An antibody Fv against a response regulator from Oligoflexus sp.

The binder covers a surface formed by a polar loop, the helix that follows it, a strand and a second helix near the C-terminus. The target is an Oligoflexus response regulator, possibly just one domain of it. All structures and outcomes here come from computation, not measurement.

Target: MGRILAVDDSEVILAELQTILKKDGHEVFVAPNGAAGVAMAQQVAPLDVIITDFNMPEMNGVELTQAIKKDSRFSQTSIVMLTTENSTELRKQGLDAGVRVWIVKPVHGESLCKVIGKLLKPKAA

Starting design: VH: QVQLVQSGAEVKKPGSSVKVSCKASGYTSTEREIHWVRQAPGQGLEWIGYIRLDFGYIEYNQNFKDKATITADESTNTAYMELSSLRSEDTAFYFCARSDDSFGYWGQGTTVTVSS VL: DIQLTQSPSSLSASVGDRVTMSCKSSQSLLSSYINRNFLAWYQQKPGKAPKLLIYWADKLESGVPSRFSGSGSGTDFTLTISSLQPEDIATYYCHQRRGGHTFGGGTKLEIK

This is the structural model for those sequences.
């Protein structure tokens, strides 16, 4: 059971993510763009995971990650990029900004849920 | 330097299963994708799927979803692909490959032969 | 699904010839963010694994002879060998990773 924010400018993708993650027992919040994502995160804190698209107008997923990681309330929040972009340059930019996992679309629901489950577990002592 | 070493050739009977391994060495970056590619004799290349060694995220080509099971052992940096319910049309070379911006590193290939 | 169509399926040429082969994609492979195409070219000799020649449609992989070049953008791509050598006998495949992974059917190159 985790608190998850999904940010994507596609309503179809947001609906799909809600279905997948709610069925897996998570509380899911959504936002249609980067700015709305930052605002939603502040409103619903704490969050365990933020899943964000990269290709969003005005504030892309890396910029969203940077904005979130400036706020210490989200220091333990895992950022998952879910995107059509699959270049090492962009993946490195994401890593440097604080992205934990880079997943290339299309999403595979079972595999996503396994990743989320791993991210929600406390780090072993 | 990066190397991908696959398990040896297999000869199997119809209806059985086979598990091919692919051990990566020389590099342990956080972007540890291992892809599987099939090539039937005299045919082209077909992508089967991939796994992230660090998180176990798996994606399959839809055509192989009921045929192949991809797994990994992060501690040994090894990916596995199991083919189930083998049929003669599963006779092929099976390659693993590592993805950065392209498949720059390939295993040597594993021949799987299915014959009665 | 993104499909790749290679042509011709086979090709015969003489040493020293300029050789071209085509790969056409059912959808654009161009990323607007990095302004690059997610298309690669591979050379495969019988019994061997494929070898990467070209990535991002036009970038030559390290260690690949400069007679190989790639061109095109969006949906239409070309592999060129400027002066064919005997060791270039192989089958050539294009590969996209813009959406999933797809290989073209290959172009078999023979030398006369």
């Amino acid at each position: 059971m985790g608190r998850i924010l999904a940010v994507d400018d596609s309503e179809v993708i947001l609906a799909e993510l809600q279905t997948i993650l709610k069925k897996d027992g998570h509380e899911v919040f959504v936002a249609p763009n980067g700015a709305a994502g930052v605002a939603m995160a502040q409103q619903v804190a704490p969050l365990d995971v933020i899943i964000t698209d990269f290709n969003m107008p005005e504030m892309n997923g890396v910029e969203l990650t940077q904005a979130i990681k400036k706020d210490s309330r989200f220091s333990q929040t895992s950022i998952v990029m879910l995107t059509t972009e699959n270049s090492t340059e962009l993946r490195k930019q994401g890593l440097d900004a604080g992205v934990r996992v880079w997943i290339v679309k299309p999403v595979h629901g079972e595999s996503l849920c396994k990743v989320i489950g791993k991210l929600l577990k406390p780090k072993a002592a | 330097q990066v190397q991908l070493v696959q398990s040896g050739a297999e000869v199997k009977k119809p209806g059985s299963s086979v598990k091919v391994s692919c051990k990566a060495s020389g590099y342990t970056s956080t972007e540890r994708e291992i892809h599987w590619v099939r090539q039937a004799p005299g045919q082209g290349l077909e992508w089967i799927g991939y796994i992230r060694l660090d998180f176990g995220y798996i994606e399959y080509n839809q055509n192989f979803k009921d045929k192949a099971t991809i797994t990994a052992d992060e501690s040994t940096n090894t990916a596995y692909m199991e083919l189930s319910s083998l049929r003669s049309e599963d006779t092929a070379f099976y390659f693993c490959a590592r993805s950065d911006d392209s498949f720059g590193y390939w295993g040597q290939g594993t021949t799987v032969t299915v014959s009665s | 699904d993104i499909q790749l169509t290679q042509s011709p399926s086979s090709l015969s040429a003489s040493v020293g010839d300029r050789v071209t082969m085509s790969c056409k994609s059912s959808q654009s492979l161009l990323s607007s963010y990095i302004n690059r195409n997610f298309l690669a070219w591979y050379q495969q000799k019988p019994g061997k694994a494929p070898k990467l020649l070209i990535y991002w449609a036009d970038k030559l992989e390290s260690g690949v002879p400069s007679r190989f070049s790639g061109s095109g953008s969006g949906t239409d791509f070309t592999l060129t060998i400027s002066s064919l050598q005997p060791e270039d006998i192989a089958t050539y495949y294009c590969h996209q990773r813009r959406g999933g992974h797809t290989f073209g059917g290959g172009t078999k190159l023979e030398i006369k």

Numbering is sequential along each chain. Binder residues are marked heavy or light, and all others are the target's. At the start, the heavy chain lies against the strand and helices, while the light chain mainly meets the loop around Glu85 and Asn86. Each variant is compared with the reference, the best design so far.

Variant 1. Light Ser31Tyr, Tyr33Gln and Arg97Phe together rank far worse. In the reference, light Ser31 hydrogen-bonds to Glu85, light Tyr33 rests against Phe54, Asn55 and Glu85, and light Arg97 bonds to the Asn86 backbone. The variant cannot be placed reliably, so the loss of these contacts is only a possible cause.

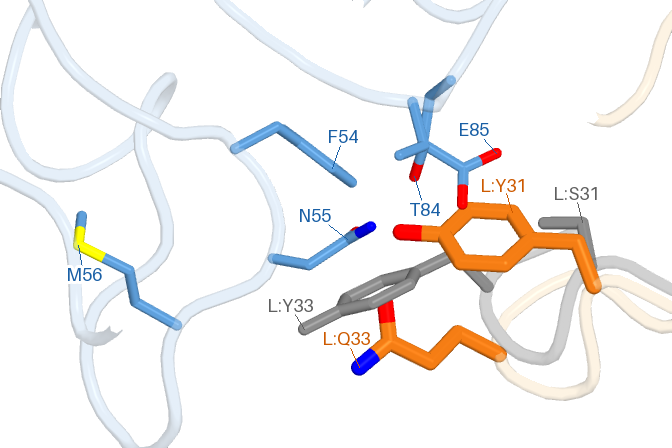
Light Ser31Tyr and Tyr33Gln overlaid on the reference pose near Phe54, Asn55 and Glu85, with old side chains gray, new ones orange and target residues blue. The close-ups each come from a single predicted structure, whose polar contacts are dashed; a bond that most other predictions lack is treated as absent in the text.

Variant 2. Light Ile34Leu is predicted to strengthen binding. Both side chains lie against Leu90, but light Trp56 now meets Ser87, while light Arg97 stops packing against Asn86. Moving the branch point may suit this hydrophobic spot, though the contacts do not settle why. This becomes the reference.

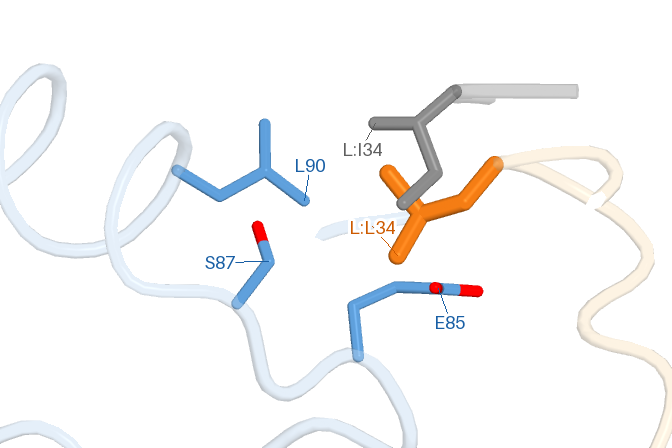
Light Ile34Leu beside Glu85, Ser87 and Leu90.

Variant 3. With heavy Phe55Trp, heavy Ile58Thr and light Phe38Tyr, the design ranks far better. The larger ring at heavy 55 keeps Val101, Val115 and Leu119 and adds Arg100 and Lys118, and its backbone bonds to Lys118. Heavy Thr58 preserves a backbone bond to Ser111. Light Tyr38 still lies on Asn86 and gains hydrogen bonds to Glu85 and the Asn86 backbone. Wider hydrophobic coverage and the new hydroxyl could both contribute, and all three replacements are kept.

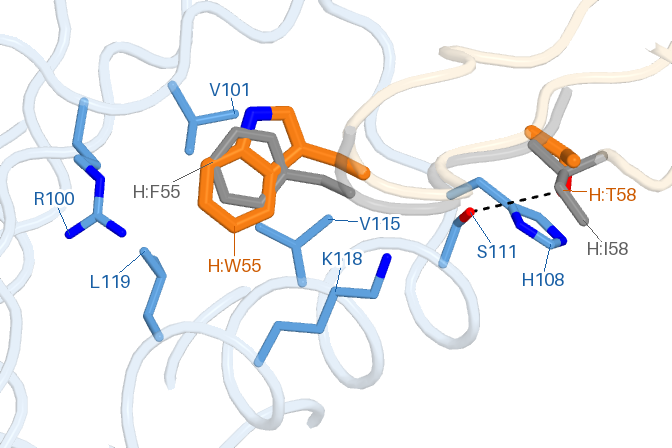
Heavy Phe55Trp and Ile58Thr with Val101, Ser111, Val115, Lys118 and Leu119.

Variant 4. Heavy Tyr57Arg is expected to hurt badly. The tyrosine sits among Ile103, Ser111, Leu112 and Val115 and bonds to the His108 backbone. Arginine yields no dependable pose, probably because a flexible, charged side chain suits this largely hydrophobic patch poorly.

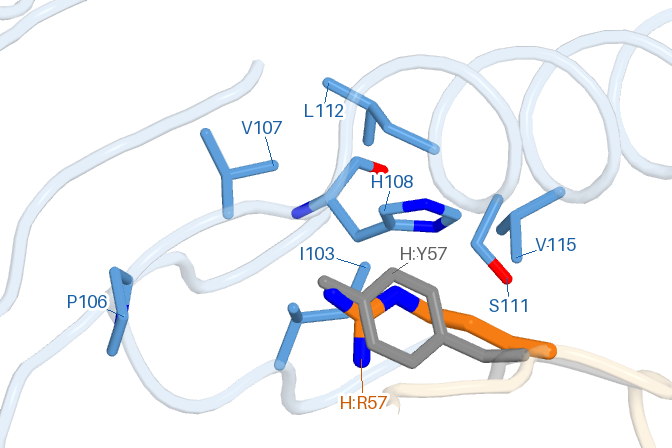
Heavy Tyr57Arg overlaid on the reference pose near Ile103, His108, Leu112 and Val115.

Variant 5. Combining heavy Arg32Lys, heavy Tyr57Trp and light Arg36Asn is predicted to weaken binding greatly. Heavy Trp57 covers the same four residues as tyrosine but lacks the bond to His108. Light Asn36 gives up a salt bridge with Glu89, and heavy 32 has no steady contact either way. Either lost interaction, or the bulkier ring, could be responsible.

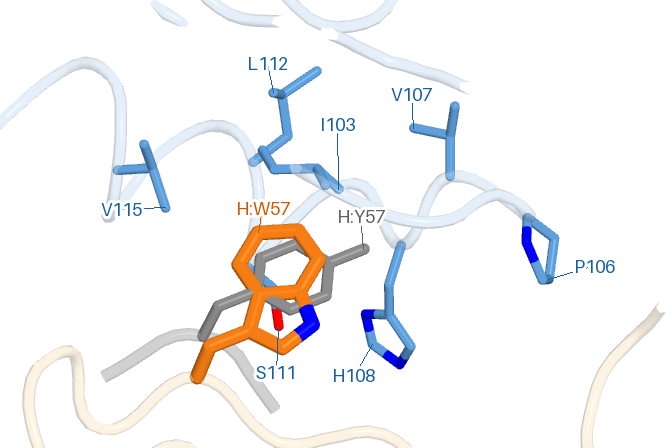
Heavy Tyr57Trp among Ile103, His108, Leu112 and Val115.

Variant 6. Heavy Gly56Trp with light Arg36Tyr and Arg98Thr ranks far worse. Heavy Gly56 only grazes Ser111 and Lys118, while light Arg36 pairs with Glu89 and light Arg98 bonds to the Thr84 backbone. The variant's pose is uncertain. Crowding at heavy 56 and the loss of two arginines near acidic residues are both plausible causes.

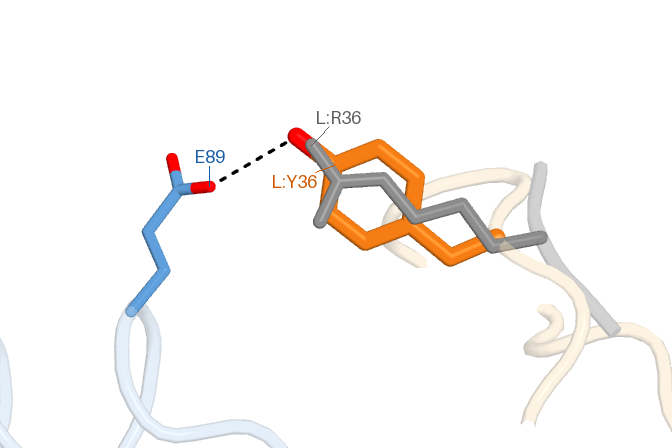
Light Arg36Tyr near Glu89.

Variant 7. On its own, light Arg98Thr ranks worse. The short threonine loses the bond to the Thr84 backbone, and a new contact between heavy Glu59 and His108 evidently does not compensate. The milder drop suggests that this replacement explains only part of variant 6.

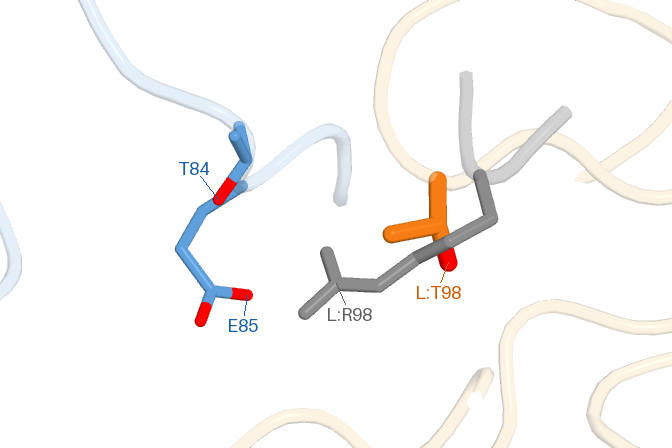
Light Arg98Thr near Thr84 and Glu85.

Variant 8. Heavy Asp54Tyr and Tyr57Phe leave the ranking about the same. Heavy Tyr54 leans on Lys118, which aspartate scarcely reached, and takes over the backbone bond from heavy Trp55. Heavy Phe57 loses Leu112 and the His108 bond but gains Val107, and heavy Glu59 meets Val107 and His108. Gains may offset losses, or the hydroxyl at heavy 57 may be dispensable. The reference stays.

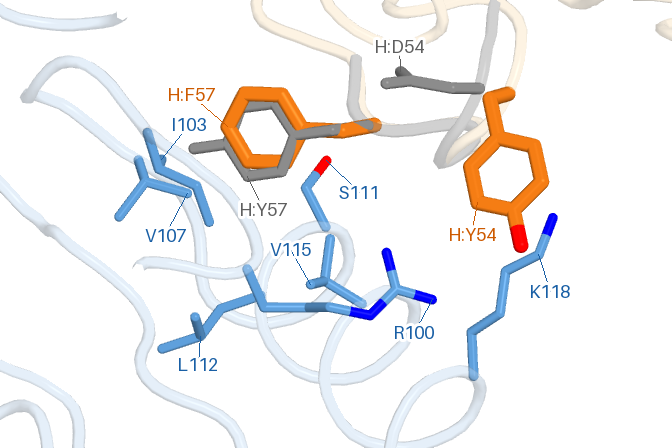
Heavy Asp54Tyr and Tyr57Phe with Ile103, Val107, Val115 and Lys118.

Variant 9. Heavy Thr30Ile and Glu31Tyr are expected to help. Neither old residue holds a steady contact in the reference, although heavy Glu31 paired with Arg91 at the start. Heavy Ile30 now lies along Thr88, Arg91, Lys92 and Leu95. Heavy Tyr31 covers Asn86, Ser87, Thr88 and Arg91, bonding to the backbone of the first three. This added coverage likely outweighs the packing lost between heavy Asp101 and Thr88. Both replacements carry forward.

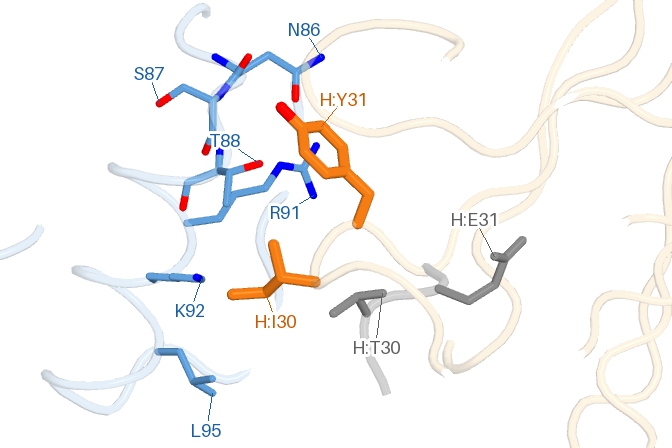
Heavy Thr30Ile and Glu31Tyr by Asn86, Thr88, Arg91 and Leu95, with the earlier binder overlaid on the new pose.

Variant 10. Light Ser32Pro and Tyr33Ser make little predicted difference. Light Ser33 keeps Phe54, loses Leu90 and hydrogen-bonds to Glu85 through both side chain and backbone. Light Pro32 brushes Asn55 and Glu85, where serine had no steady contact. Packing seems to be traded evenly for polar bonds, and the pair is not adopted.

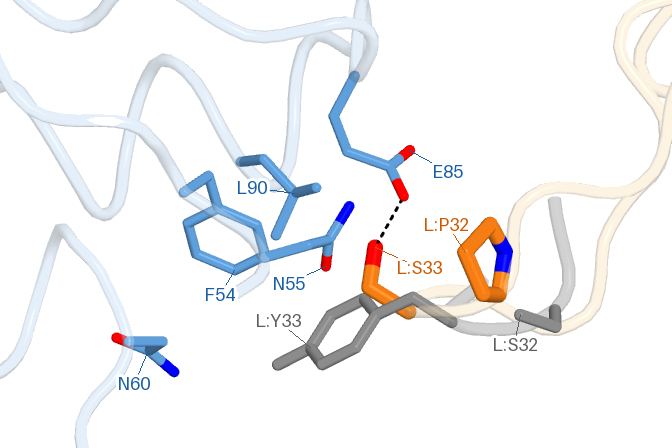
Light Ser32Pro and Tyr33Ser near Phe54, Glu85 and Leu90.

Variant 11. Light Tyr33Arg and Leu34Tyr are predicted to weaken binding sharply. Both original residues touch Leu90, and light Tyr33 also meets Phe54. No reliable pose emerges, so it is unclear whether the charge, the larger residue at light 34 or both are at fault.

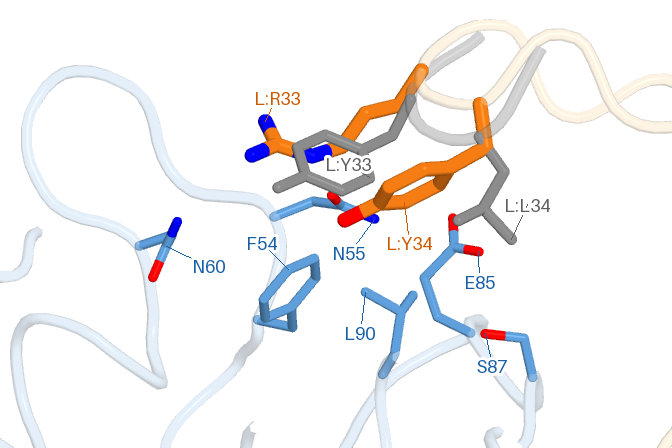
Light Tyr33Arg and Leu34Tyr near Phe54, Glu85 and Leu90.

Variant 12. Heavy Arg52Gln with light Ser32Pro and Tyr33Ser ranks better. Glutamine keeps the bond to the Trp102 backbone without placing a positive charge beside Arg91. Light Ser33 again bonds to Glu85. Heavy Trp55 gains a bond to the Arg100 backbone, heavy Asp54 takes over its bond to Lys118, and heavy Asp101 packs against Thr88 again. Since the light pair alone was neutral in variant 10, the gain points to heavy Gln52, probably through relief of repulsion. All three enter the reference.

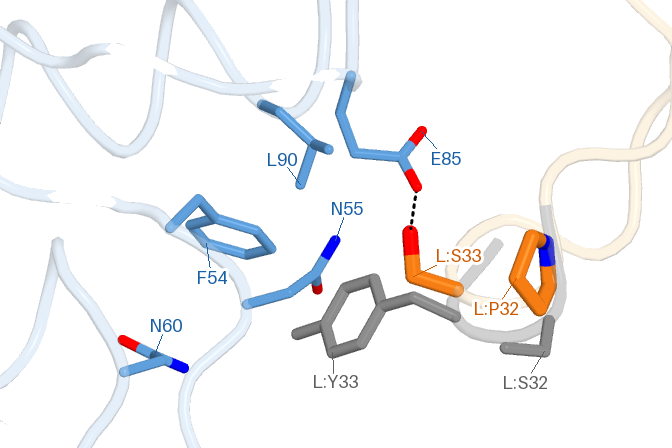
Light Ser32Pro and Tyr33Ser with Phe54, Asn55, Glu85 and Leu90.

Variant 13. Heavy Tyr31Phe, Arg32Lys and Trp55Thr are expected to hurt. Lacking the hydroxyl, heavy Phe31 loses the bonds to the Asn86 and Ser87 backbone, and heavy Ile30 slips off Thr88 and Arg91. Heavy Thr55 hardly reaches the patch that tryptophan covered, and heavy 32 remains out of contact. New bonds from heavy Glu59 to His108 and Ser111 apparently cannot cover these losses.

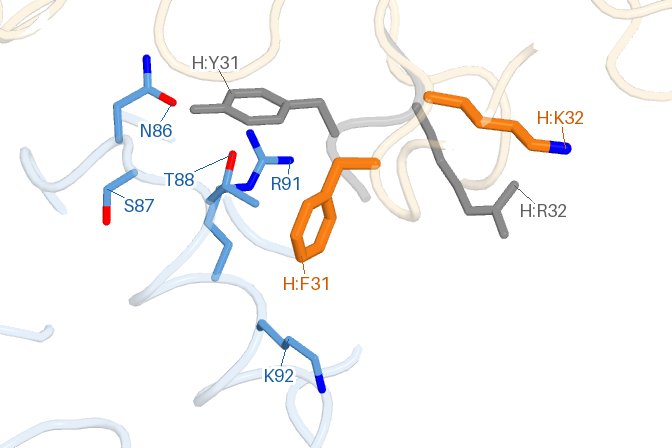
Heavy Tyr31Phe and Arg32Lys near Asn86, Ser87, Thr88 and Arg91.

Variant 14. Heavy Trp55Gln with light Ser33Tyr and Arg98Lys ranks far worse. Heavy Gln55 packs only against Val101, with a backbone bond to Lys118, and neighboring heavy Tyr57 loses Leu112 and its His108 bond. Light Tyr33 exchanges the Glu85 bond for Phe54 and Leu90, while light 98 makes only glancing contacts before and after. The uncovered hydrophobic patch is the likeliest cause, though it is not isolated.

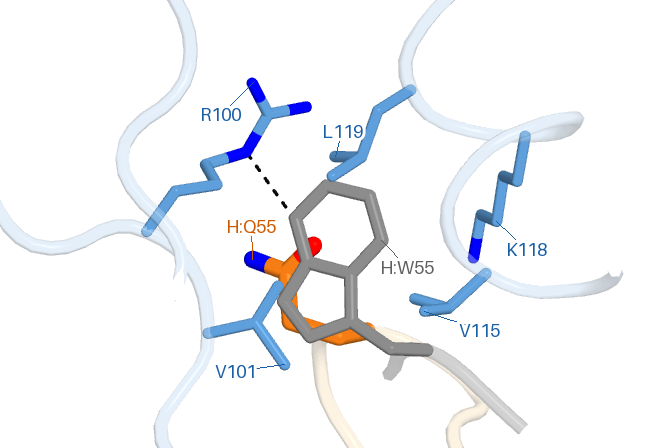
Heavy Trp55Gln with Arg100, Val101, Val115, Lys118 and Leu119.

Variant 15. Light Arg36Gln leaves predicted binding essentially unchanged. In this reference the arginine only skims Glu89, and glutamine makes no steady contact, so there seems little to lose. The reference is retained.

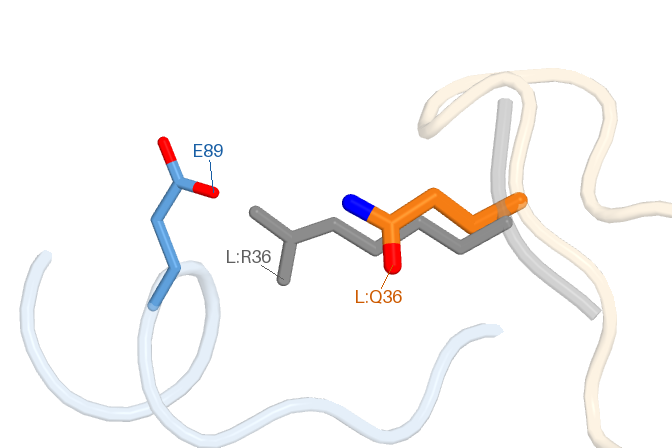
Light Arg36Gln near Glu89.

Variant 16. Light Tyr38Thr is predicted to weaken binding severely. Tyrosine lies on Asn86 and bonds to Glu85 and the Asn86 backbone, whereas threonine keeps none of these contacts. It has a hydroxyl but presumably lacks the reach to use it.

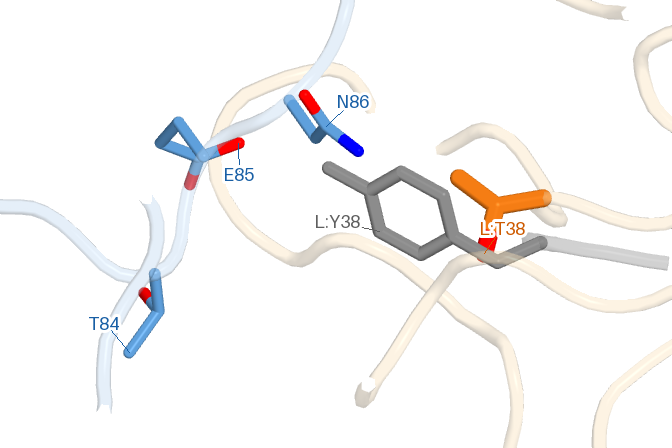
Light Tyr38Thr near Thr84, Glu85 and Asn86.

The best design overall is variant 12, which ranks far better than the start and has a confidently modelled interface. It carries heavy Thr30Ile, Glu31Tyr, Arg52Gln, Phe55Trp and Ile58Thr, and light Ser32Pro, Tyr33Ser, Ile34Leu and Phe38Tyr.

Final design: VH: QVQLVQSGAEVKKPGSSVKVSCKASGYTSIYREIHWVRQAPGQGLEWIGYIQLDWGYTEYNQNFKDKATITADESTNTAYMELSSLRSEDTAFYFCARSDDSFGYWGQGTTVTVSS VL: DIQLTQSPSSLSASVGDRVTMSCKSSQSLLSPSLNRNYLAWYQQKPGKAPKLLIYWADKLESGVPSRFSGSGSGTDFTLTISSLQPEDIATYYCHQRRGGHTFGGGTKLEIK

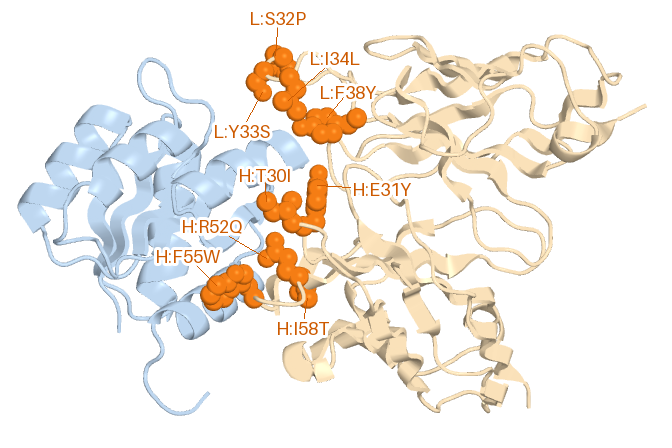
The final complex, with the target pale blue, the binder pale orange and side chains that differ from the start as orange spheres.

Against this target, the predictions favor aromatic coverage of the hydrophobic surface between strand and helix: tryptophan at heavy 55 over Val101, Val115 and Leu119, and tyrosine, or perhaps phenylalanine, at heavy 57 against Ile103. Along the loop from Glu85 to Thr88, they favor rings that also hydrogen-bond, namely tyrosines at light 38 and heavy 31. Aliphatic side chains suit light 34 by Leu90 and heavy 30 by Leu95, and a neutral polar residue suits heavy 52, where heavy Glu33 already pairs with nearby Arg91. Light 33 accepts tyrosine or serine, and light 36 tolerates glutamine. The predictions argue against positive charge at heavy 52 or 57, shortening light 38 or 98 to threonine, and combinations that put a smaller polar residue at heavy 55.